Side-chain changes in a nanobody against a DUF4406 protein

The target was a DUF4406 domain-containing protein from Flavobacterium.

Target sequence: MKSEKKNIYIIGDIPSILDDKTFEKFNNAELNMISKGFRVFNPLSDVNVNTRKLDNEMKIKNIQNLFKSDAIYLLPCAEINQNNLELKISILLDLLVVHGLDLSIEKSKKRKVK

Starting nanobody, numbered sequentially rather than by an antibody scheme: QVQLVESGGGLVQAGGSLRLSCAASGRLFSSYNAGWFRQAPGKEREFVAVVRPKYGSTDYAHSVKGRFTISRDNAKNTVYLQMNSLKPEDTAVYYCAVYRRSRNYPNKPYWGQGTQVTVSS

This is the structural model for those sequences.
Amino acid sequence: MKSEKKNIYIIGDIPSILDDKTFEKFNNAELNMISKGFRVFNPLSDVNVNTRKLDNEMKIKNIQNLFKSDAIYLLPCAEINQNNLELKISILLDLLVVHGLDLSIEKSKKRKVK
Amino acid sequence: QVQLVESGGGLVQAGGSLRLSCAASGRLFSSYNAGWFRQAPGKEREFVAVVRPKYGSTDYAHSVKGRFTISRDNAKNTVYLQMNSLKPEDTAVYYCAVYRRSRNYPNKPYWGQGTQVTVSS
């Protein structure tokens, strides 16, 4: 499947105060999706490093960007029980899902050998 | 709108070094993240390294950390990848890419055509 010209939105758990682990997860997903040729919406793209918070204006813009998306990339630890608003919206929009599970499983197997 | 041309690939023995260059066209190169990605035969393209605009912070794939160094020269619109301690598993076509982060627009990558790196044992 060609990802060229497709918009993908990264979905994952976002705590109220963002830590380095959360930024790393979203940024790694972004680099992974870029490697596949997607146009990427990263909901943490311009979060102020000093405040480390998504304010309400940023959250609204993120939802608007989800409406502009063709697909989602679901981070391995994203909630399955539909509490995540972005995931609920993506289901309603019938977006194509690209899972991070394959990357997690593949890296675990290869890391034990390497 | 942005054209990228990679150079510096070739054949090198394991343990050797190679320096890749990527020349970009366009006036806004200094505002882009610039990075290297690679694709080995039969595998998906994967991230290698990225250097960010302005202050030049960098990130690396775990498999190349400590061996590869990315840098940029905004005056020459060029990004470099210094590859040391090369291993046969580094054999791949190496692609240069640039993208700009925005909340208003998706981060759209522009790609070069690639340069072959082959590491013999």
């Amino acid at each position: 499947m060609k990802s060229e010209k497709k918009n993908i939105y990264i979905i994952g758990d976002i705590p109220s105060i963002l830590d380095d682990k959360t930024f790393e997860k979203f940024n790694n997903a972004e680099l992974n999706m870029i490697s596949k040729g997607f146009r990427v919406f990263n909901p943490l793209s311009d979060v102020n490093v000093n405040t480390r918070k998504l304010d309400n204006e940023m959250k609204i813009k993120n939802i608007q960007n989800l409406f502009k998306s063709d697909a989602i990339y679901l981070l391995p630890c994203a909630e399955i029980n539909q509490n995540n608003l972005e995931l609920k919206i993506s289901i309603l929009l019938d977006l194509l899902v690209v899972h991070g599970l394959d990357l997690s499983i593949e890296k675990s197997k290869k890391r034990k050998v390497k | 709108q942005v054209q990228l041309v990679e150079s510096g690939g070739g054949l090198v023995q394991a343990g050797g070094s190679l320096r890749l260059s990527c020349a970009a066209s366009g006036r806004l190169f200094s505002s882009y993240n610039a990075g290297w990605f690679r694709q080995a035969p039969g595998k998906e393209r994967e991230f290698v390294a990225v250097v960010r605009p302005k202050y030049g912070s960098t990130d690396y794939a775990h498999s190349v950390k400590g061996r590869f160094t990315i840098s940029r020269d905004n005056a020459k619109n060029t990004v470099y990848l210094q590859m040391n301690s090369l291993k046969p598993e580094d054999t791949a076509v190496y692609y240069c890419a640039v993208y700009r982060r925005s909340r208003n627009y998706p981060n759209k990558p522009y790609w070069g055509q690639g340069t072959q790196v082959t590491v013999s044992s």

All structures and binding effects described here were predicted by computer, not measured in a laboratory.

1. Given R52Y, the mutant was expected to surpass the starting design in binding. In CDR2, R52 had made no steady contact, whereas the tyrosine hydrogen-bonded to target N27, as binder D59 now did too. A rigid ring may have presented a polar group to this helix better than a flexible arginine. The mutant became the incumbent, the best design so far.

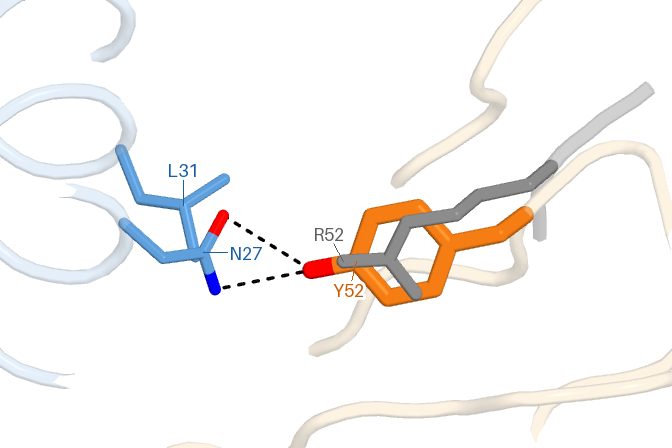
R52Y beside target N27 and L31, with the old side chain gray, the new one orange and target residues blue. Only one of the repeated predictions is pictured each time, with dashes for its possible hydrogen bonds; the discussion ignores those that don't recur across predictions.

2. The model output for R101K was essentially unaltered binding. In CDR3, lysine kept the hydrogen bond to target N27 and the salt bridge to target E30, though it lost the packing against target S45. Either positive side chain seemed to serve, and R101 stayed.

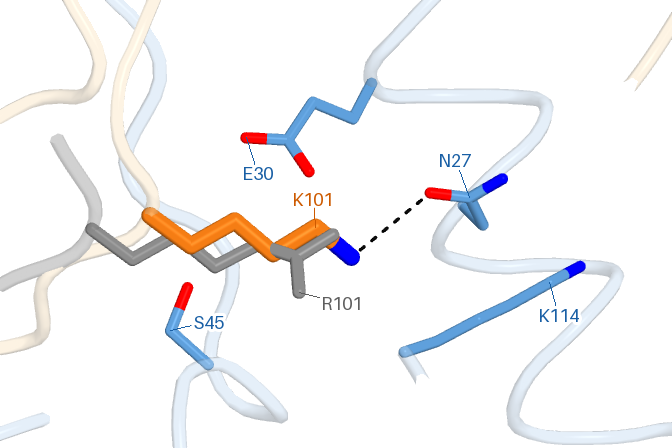
R101K with target N27, E30 and S45.

3. For the binder carrying P109F, predicted association was strongly disfavored relative to the incumbent. P109 in CDR3 had rested against target I34, and the mutant could not be placed reliably. A bulky ring may not have fitted, or the loop may have needed proline's constraint. P109 was retained.

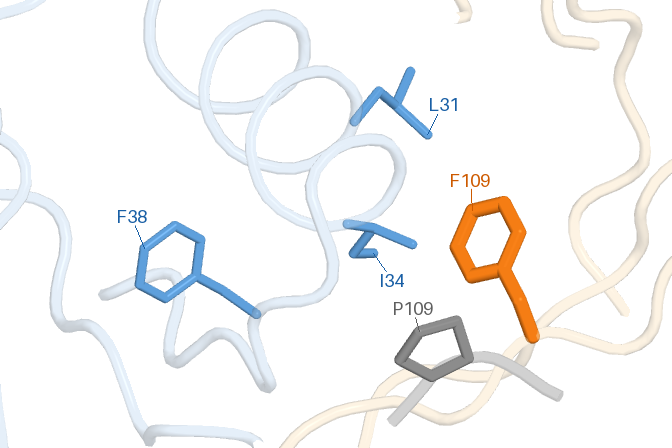
P109F with target L31, I34 and F38.

4. Taken on its own, K108D appeared binding-neutral in the model. The CDR3 lysine had lain near the like charge of target R39, while aspartate formed salt bridges with target K5 and R39. Lost contacts, from binder N107 to target S45 and binder W111 to target S35, may have offset the better charge match. The incumbent stood.

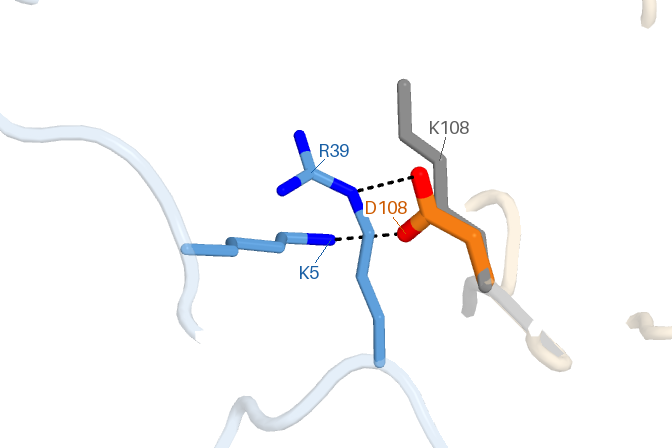
K108D with target K5 and R39.

5. All told, the F29S+R103I+N107S+K108D mutant was predicted to bind more strongly. In CDR3, I103 gave up arginine's salt bridge to target D46 but still packed against target D46, M58 and K61, its backbone hydrogen-bonding to D46 and N65. S107 preserved hydrogen bonds to target E30 and V40, D108 paired with target K5 and R39, and position 29 in CDR1 remained without steady contact. The pose shifted, and binder Y52 and D59 lost their bonds to target N27. No single change could be credited, and all four entered the new incumbent.

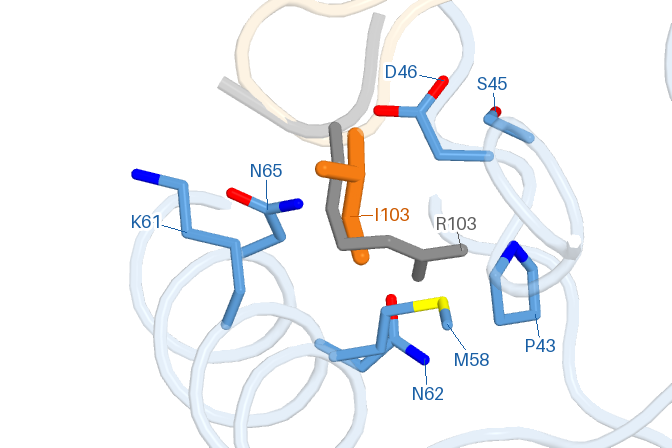
R103I with target D46, M58, K61, N62 and N65.

6. Under Y55L+Y105E, the modelled interface became neither stronger nor weaker. Position 55 in CDR2 had no steady contact with either side chain, and position 105 in CDR3 only grazed target F41 before and after, which probably explained the indifference. The pair was set aside.

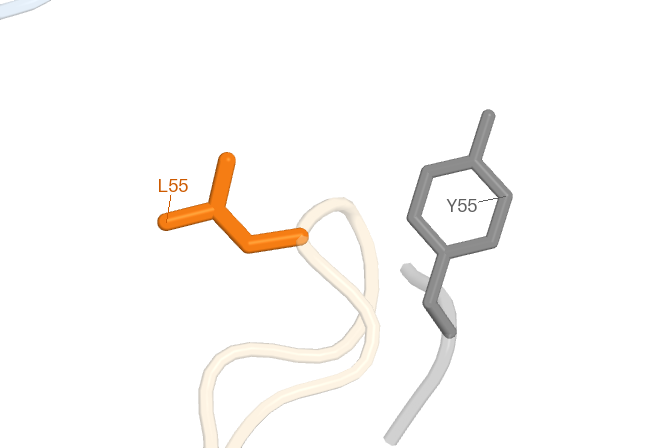
Y55L, with the old binder laid onto the new pose and no target residue near enough to draw.

7. Given D59T+Y99R, the mutant was expected to fall short of the incumbent. In CDR3, R99 gained a salt bridge to target E30 but lost tyrosine's packing on target L31, while position 59 in CDR2 stayed peripheral. Binder R45 also lost its hydrogen bond to the target S35 backbone. A charge may have suited the nonpolar patch at target L31 and I34 poorly, but the changes were not separated. Neither was kept.

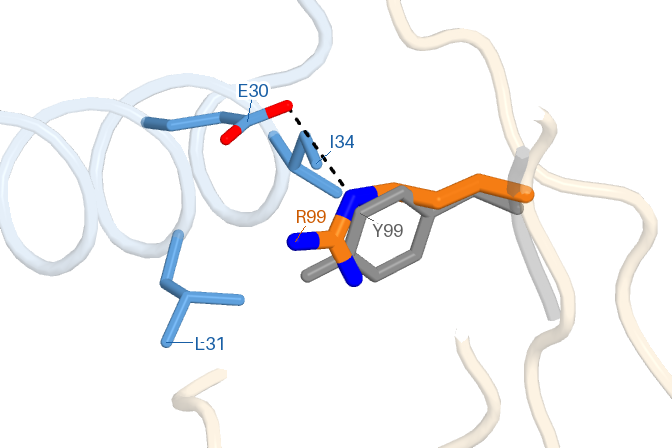
Y99R with target E30, L31 and I34.

8. The model output for N33D+Y55L was improved binding. L55 now made a hydrophobic contact with target V49, while position 33 in CDR1 had no steady contact before or after. Binder Y52, R101 and I103 gained contacts with target N27, S45 and N62, respectively, though binder Y99 left target L31. The gain may have reflected a broader settling of the loops. This mutant became the incumbent.

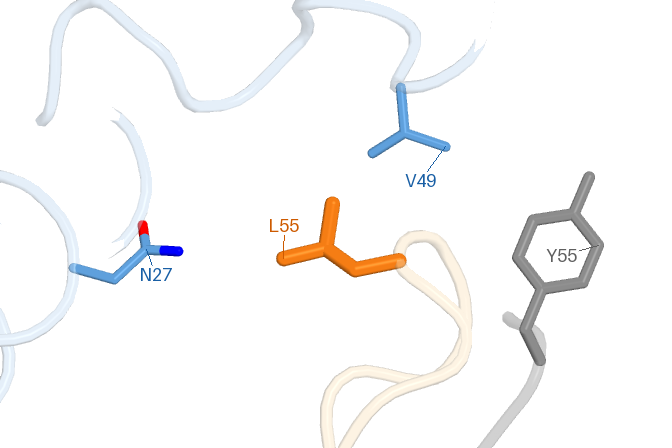
Y55L near target N27 and V49, with the old binder laid onto the new pose.

9. For the binder carrying P106S, computed association was heavily disfavored. The CDR3 proline had packed against R39 and F41 on a target strand. Serine lost that packing and made a backbone hydrogen bond with target V40, apparently poor compensation for proline's nonpolar surface and rigidity. P106 stayed.

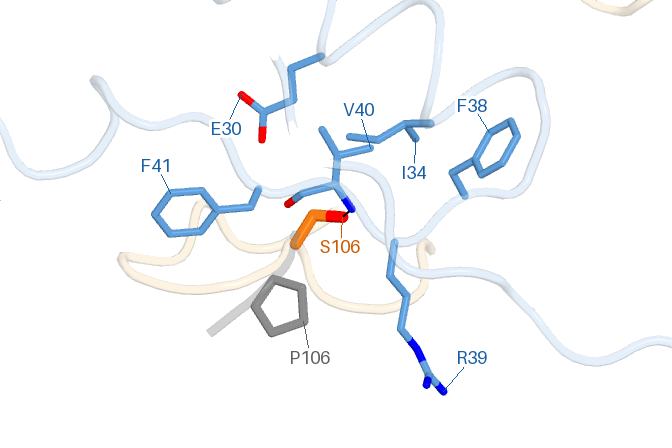
P106S with target R39, V40 and F41.

10. Taken together, Y99I+Y105W appeared to disfavor binding in the model. I99 still touched target I34, and W105, like tyrosine, only brushed target F41, so the local contacts did not explain the decline. Elsewhere, binder R101 lost its bond to the target S45 backbone, and binder I103 its packing on target N62. Both changes were dropped.

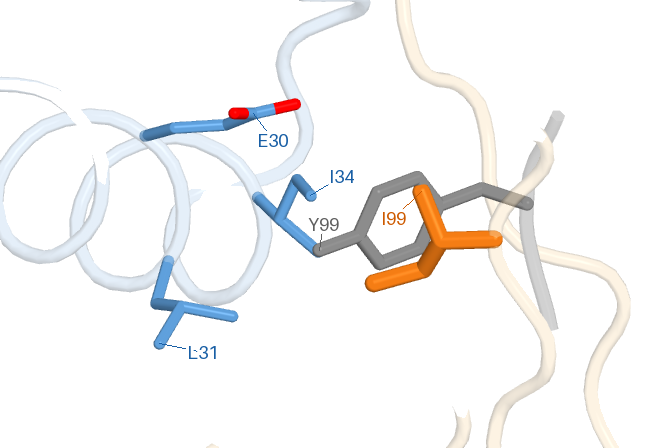
Y99I with target E30, L31 and I34.

11. All told, the Y52M+Y99I+I103N+P106V mutant was predicted to bind more weakly. M52 lost contact with target N27, and polar N103 gave up isoleucine's packing on target D46, M58, K61 and N62. I99 and V106 kept their predecessors' partners. The pose shifted, and binder R101 lost target N27 and S45. Poorer packing at 103 was a plausible but unisolated cause, and the incumbent stood.

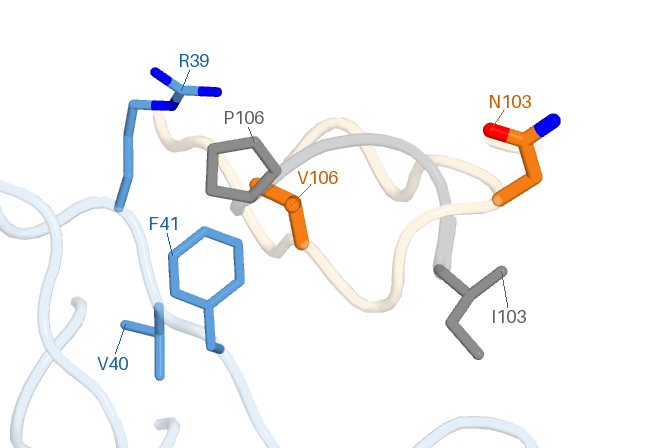
I103N+P106V with target R39, V40 and F41, the old binder laid onto the new pose.

12. Under R101A+S107R, the modelled interface became weaker. Alanine could not maintain arginine's bonds to target N27, E30 and S45. R107 formed its own salt bridge to target E30 and hydrogen bond to S45, while keeping the backbone bond to target V40. Relocating the positive charge apparently did not replace the original network, and the pair was discarded.

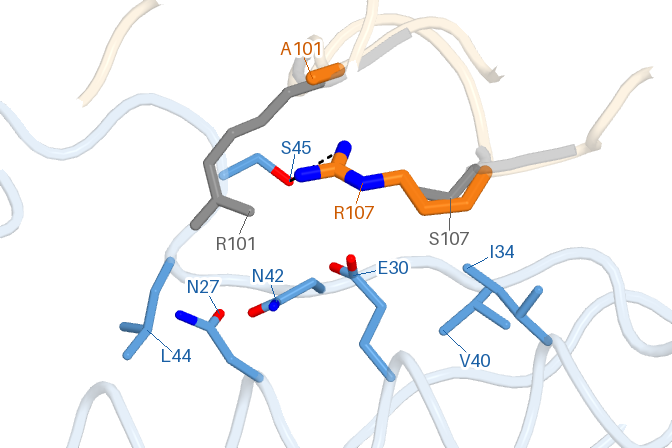
R101A+S107R with target N27, E30, V40 and S45.

13. Given L55Y, the mutant was expected to roughly equal the incumbent. The restored tyrosine packed against target V49 as leucine had. This reversion suggested that the gain in mutant 8 owed more to N33D, although no direct contact explained how. L55 stayed.

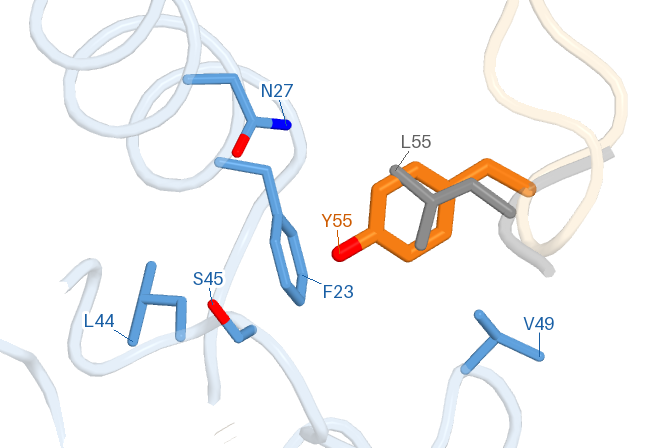
L55Y with target F23, N27 and V49.

14. The model output for D59A+R101Y+P106V+D108Q was severely impaired binding. No reliable complex emerged, so new contacts could not be read. The mutant lacked the charges that had paired binder R101 with target E30 and binder D108 with target K5 and R39, as well as the proline at 106. Any of these losses might have contributed, and nothing was carried forward.

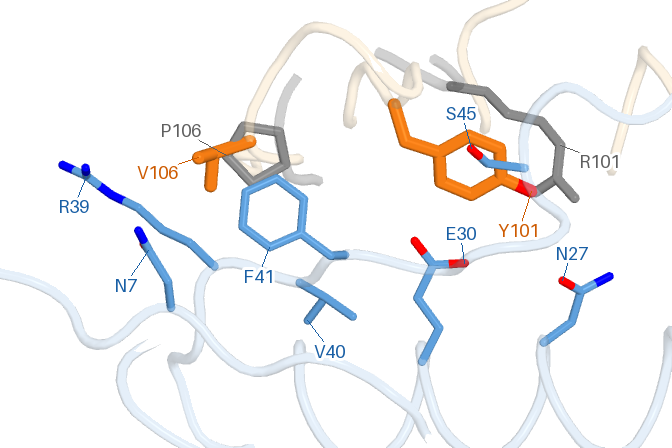
R101Y+P106V with target N27, E30, R39 and F41.

15. For the binder carrying N104D, predicted association was on par with the incumbent. In CDR3, packing against target K61 gave way to a salt bridge, but the new carboxylate also lay near target D46. Attraction and repulsion may have cancelled, and N104 remained.

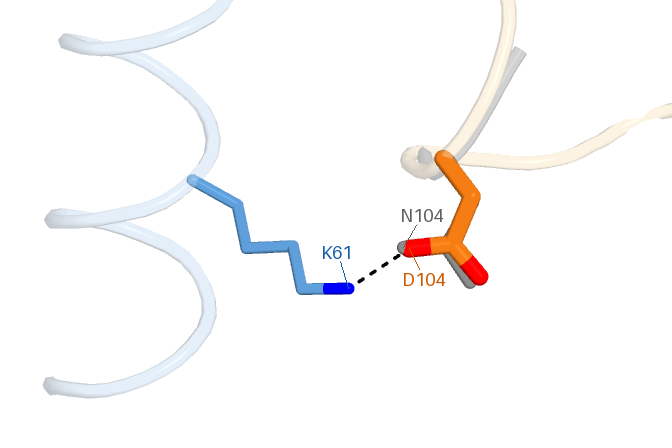
N104D with target K61.

16. Taken on its own, P109Y appeared to disfavor binding sharply in the model. Tyrosine still lay against target I34, but binder R101 lost its bond to the target S45 backbone, and binder I103 its contact with target N62. As with phenylalanine, added bulk or the loss of proline may have disturbed CDR3. The change was rejected.

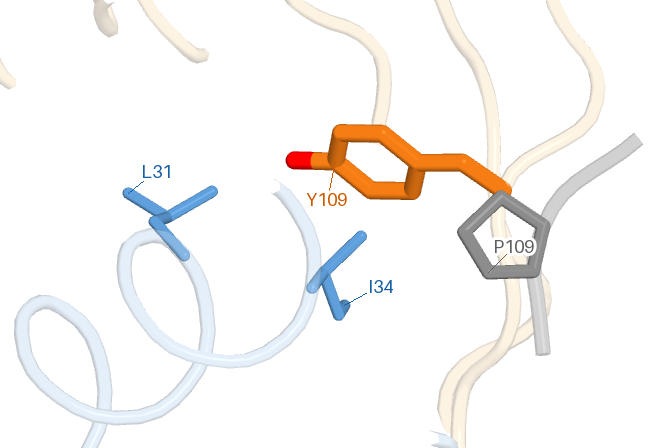
P109Y with target L31 and I34.

17. All told, the R101S+I103Y mutant was predicted to bind more weakly. Y103 kept most of isoleucine's contacts, whereas the short, neutral S101 lost the bonds to target N27, E30 and S45. That loss was the likelier cause, though it was not tested alone. The incumbent stood.

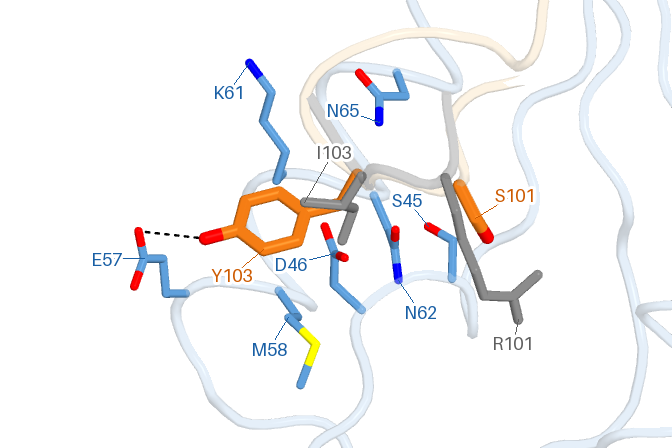
R101S+I103Y with target S45, D46, M58, K61 and N65.

The best design overall was mutant 8, carrying F29S+N33D+R52Y+Y55L+R103I+N107S+K108D. It was predicted to bind far better than the starting nanobody, with a confidently modelled interface.

Final sequence: QVQLVESGGGLVQAGGSLRLSCAASGRLSSSYDAGWFRQAPGKEREFVAVVYPKLGSTDYAHSVKGRFTISRDNAKNTVYLQMNSLKPEDTAVYYCAVYRRSINYPSDPYWGQGTQVTVSS

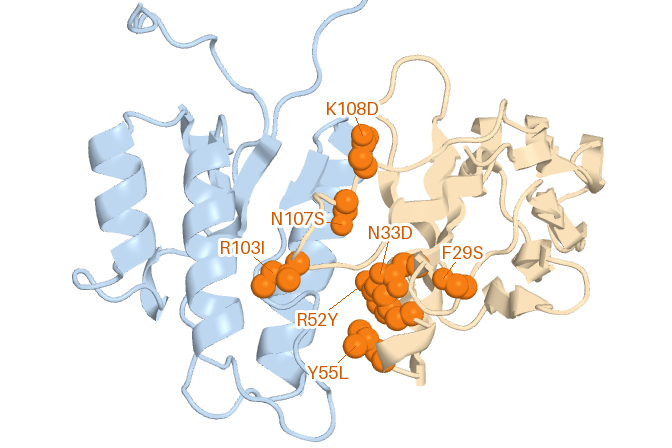
The whole final complex, with the target pale blue, the binder pale orange and side chains that differ from the start as orange spheres.

The predictions favored a binder that covered target L31 and I34 with nonpolar and aromatic side chains: framework F37, F47 and W111, together with V50, Y99 and P109. Binder P106 lay against target R39 and F41, and framework E44 paired with target K36. They also favored a positive side chain at binder 101 facing target E30, and tyrosine at 52 beside target N27. Isoleucine at 103 against target M58 and K61, serine at 107 bonding to target E30 and V40, and aspartate at 108 near target K5 and R39 were supported only as a group, alongside S29. Aspartate at binder 33 seemed to help indirectly, while position 55 accepted leucine or tyrosine.

The predictions argued most clearly against replacing binder P106 or P109. Every combination that removed Y99 or the positive charge at 101 also fared worse, and a new salt bridge alone was no assurance of stronger predicted binding.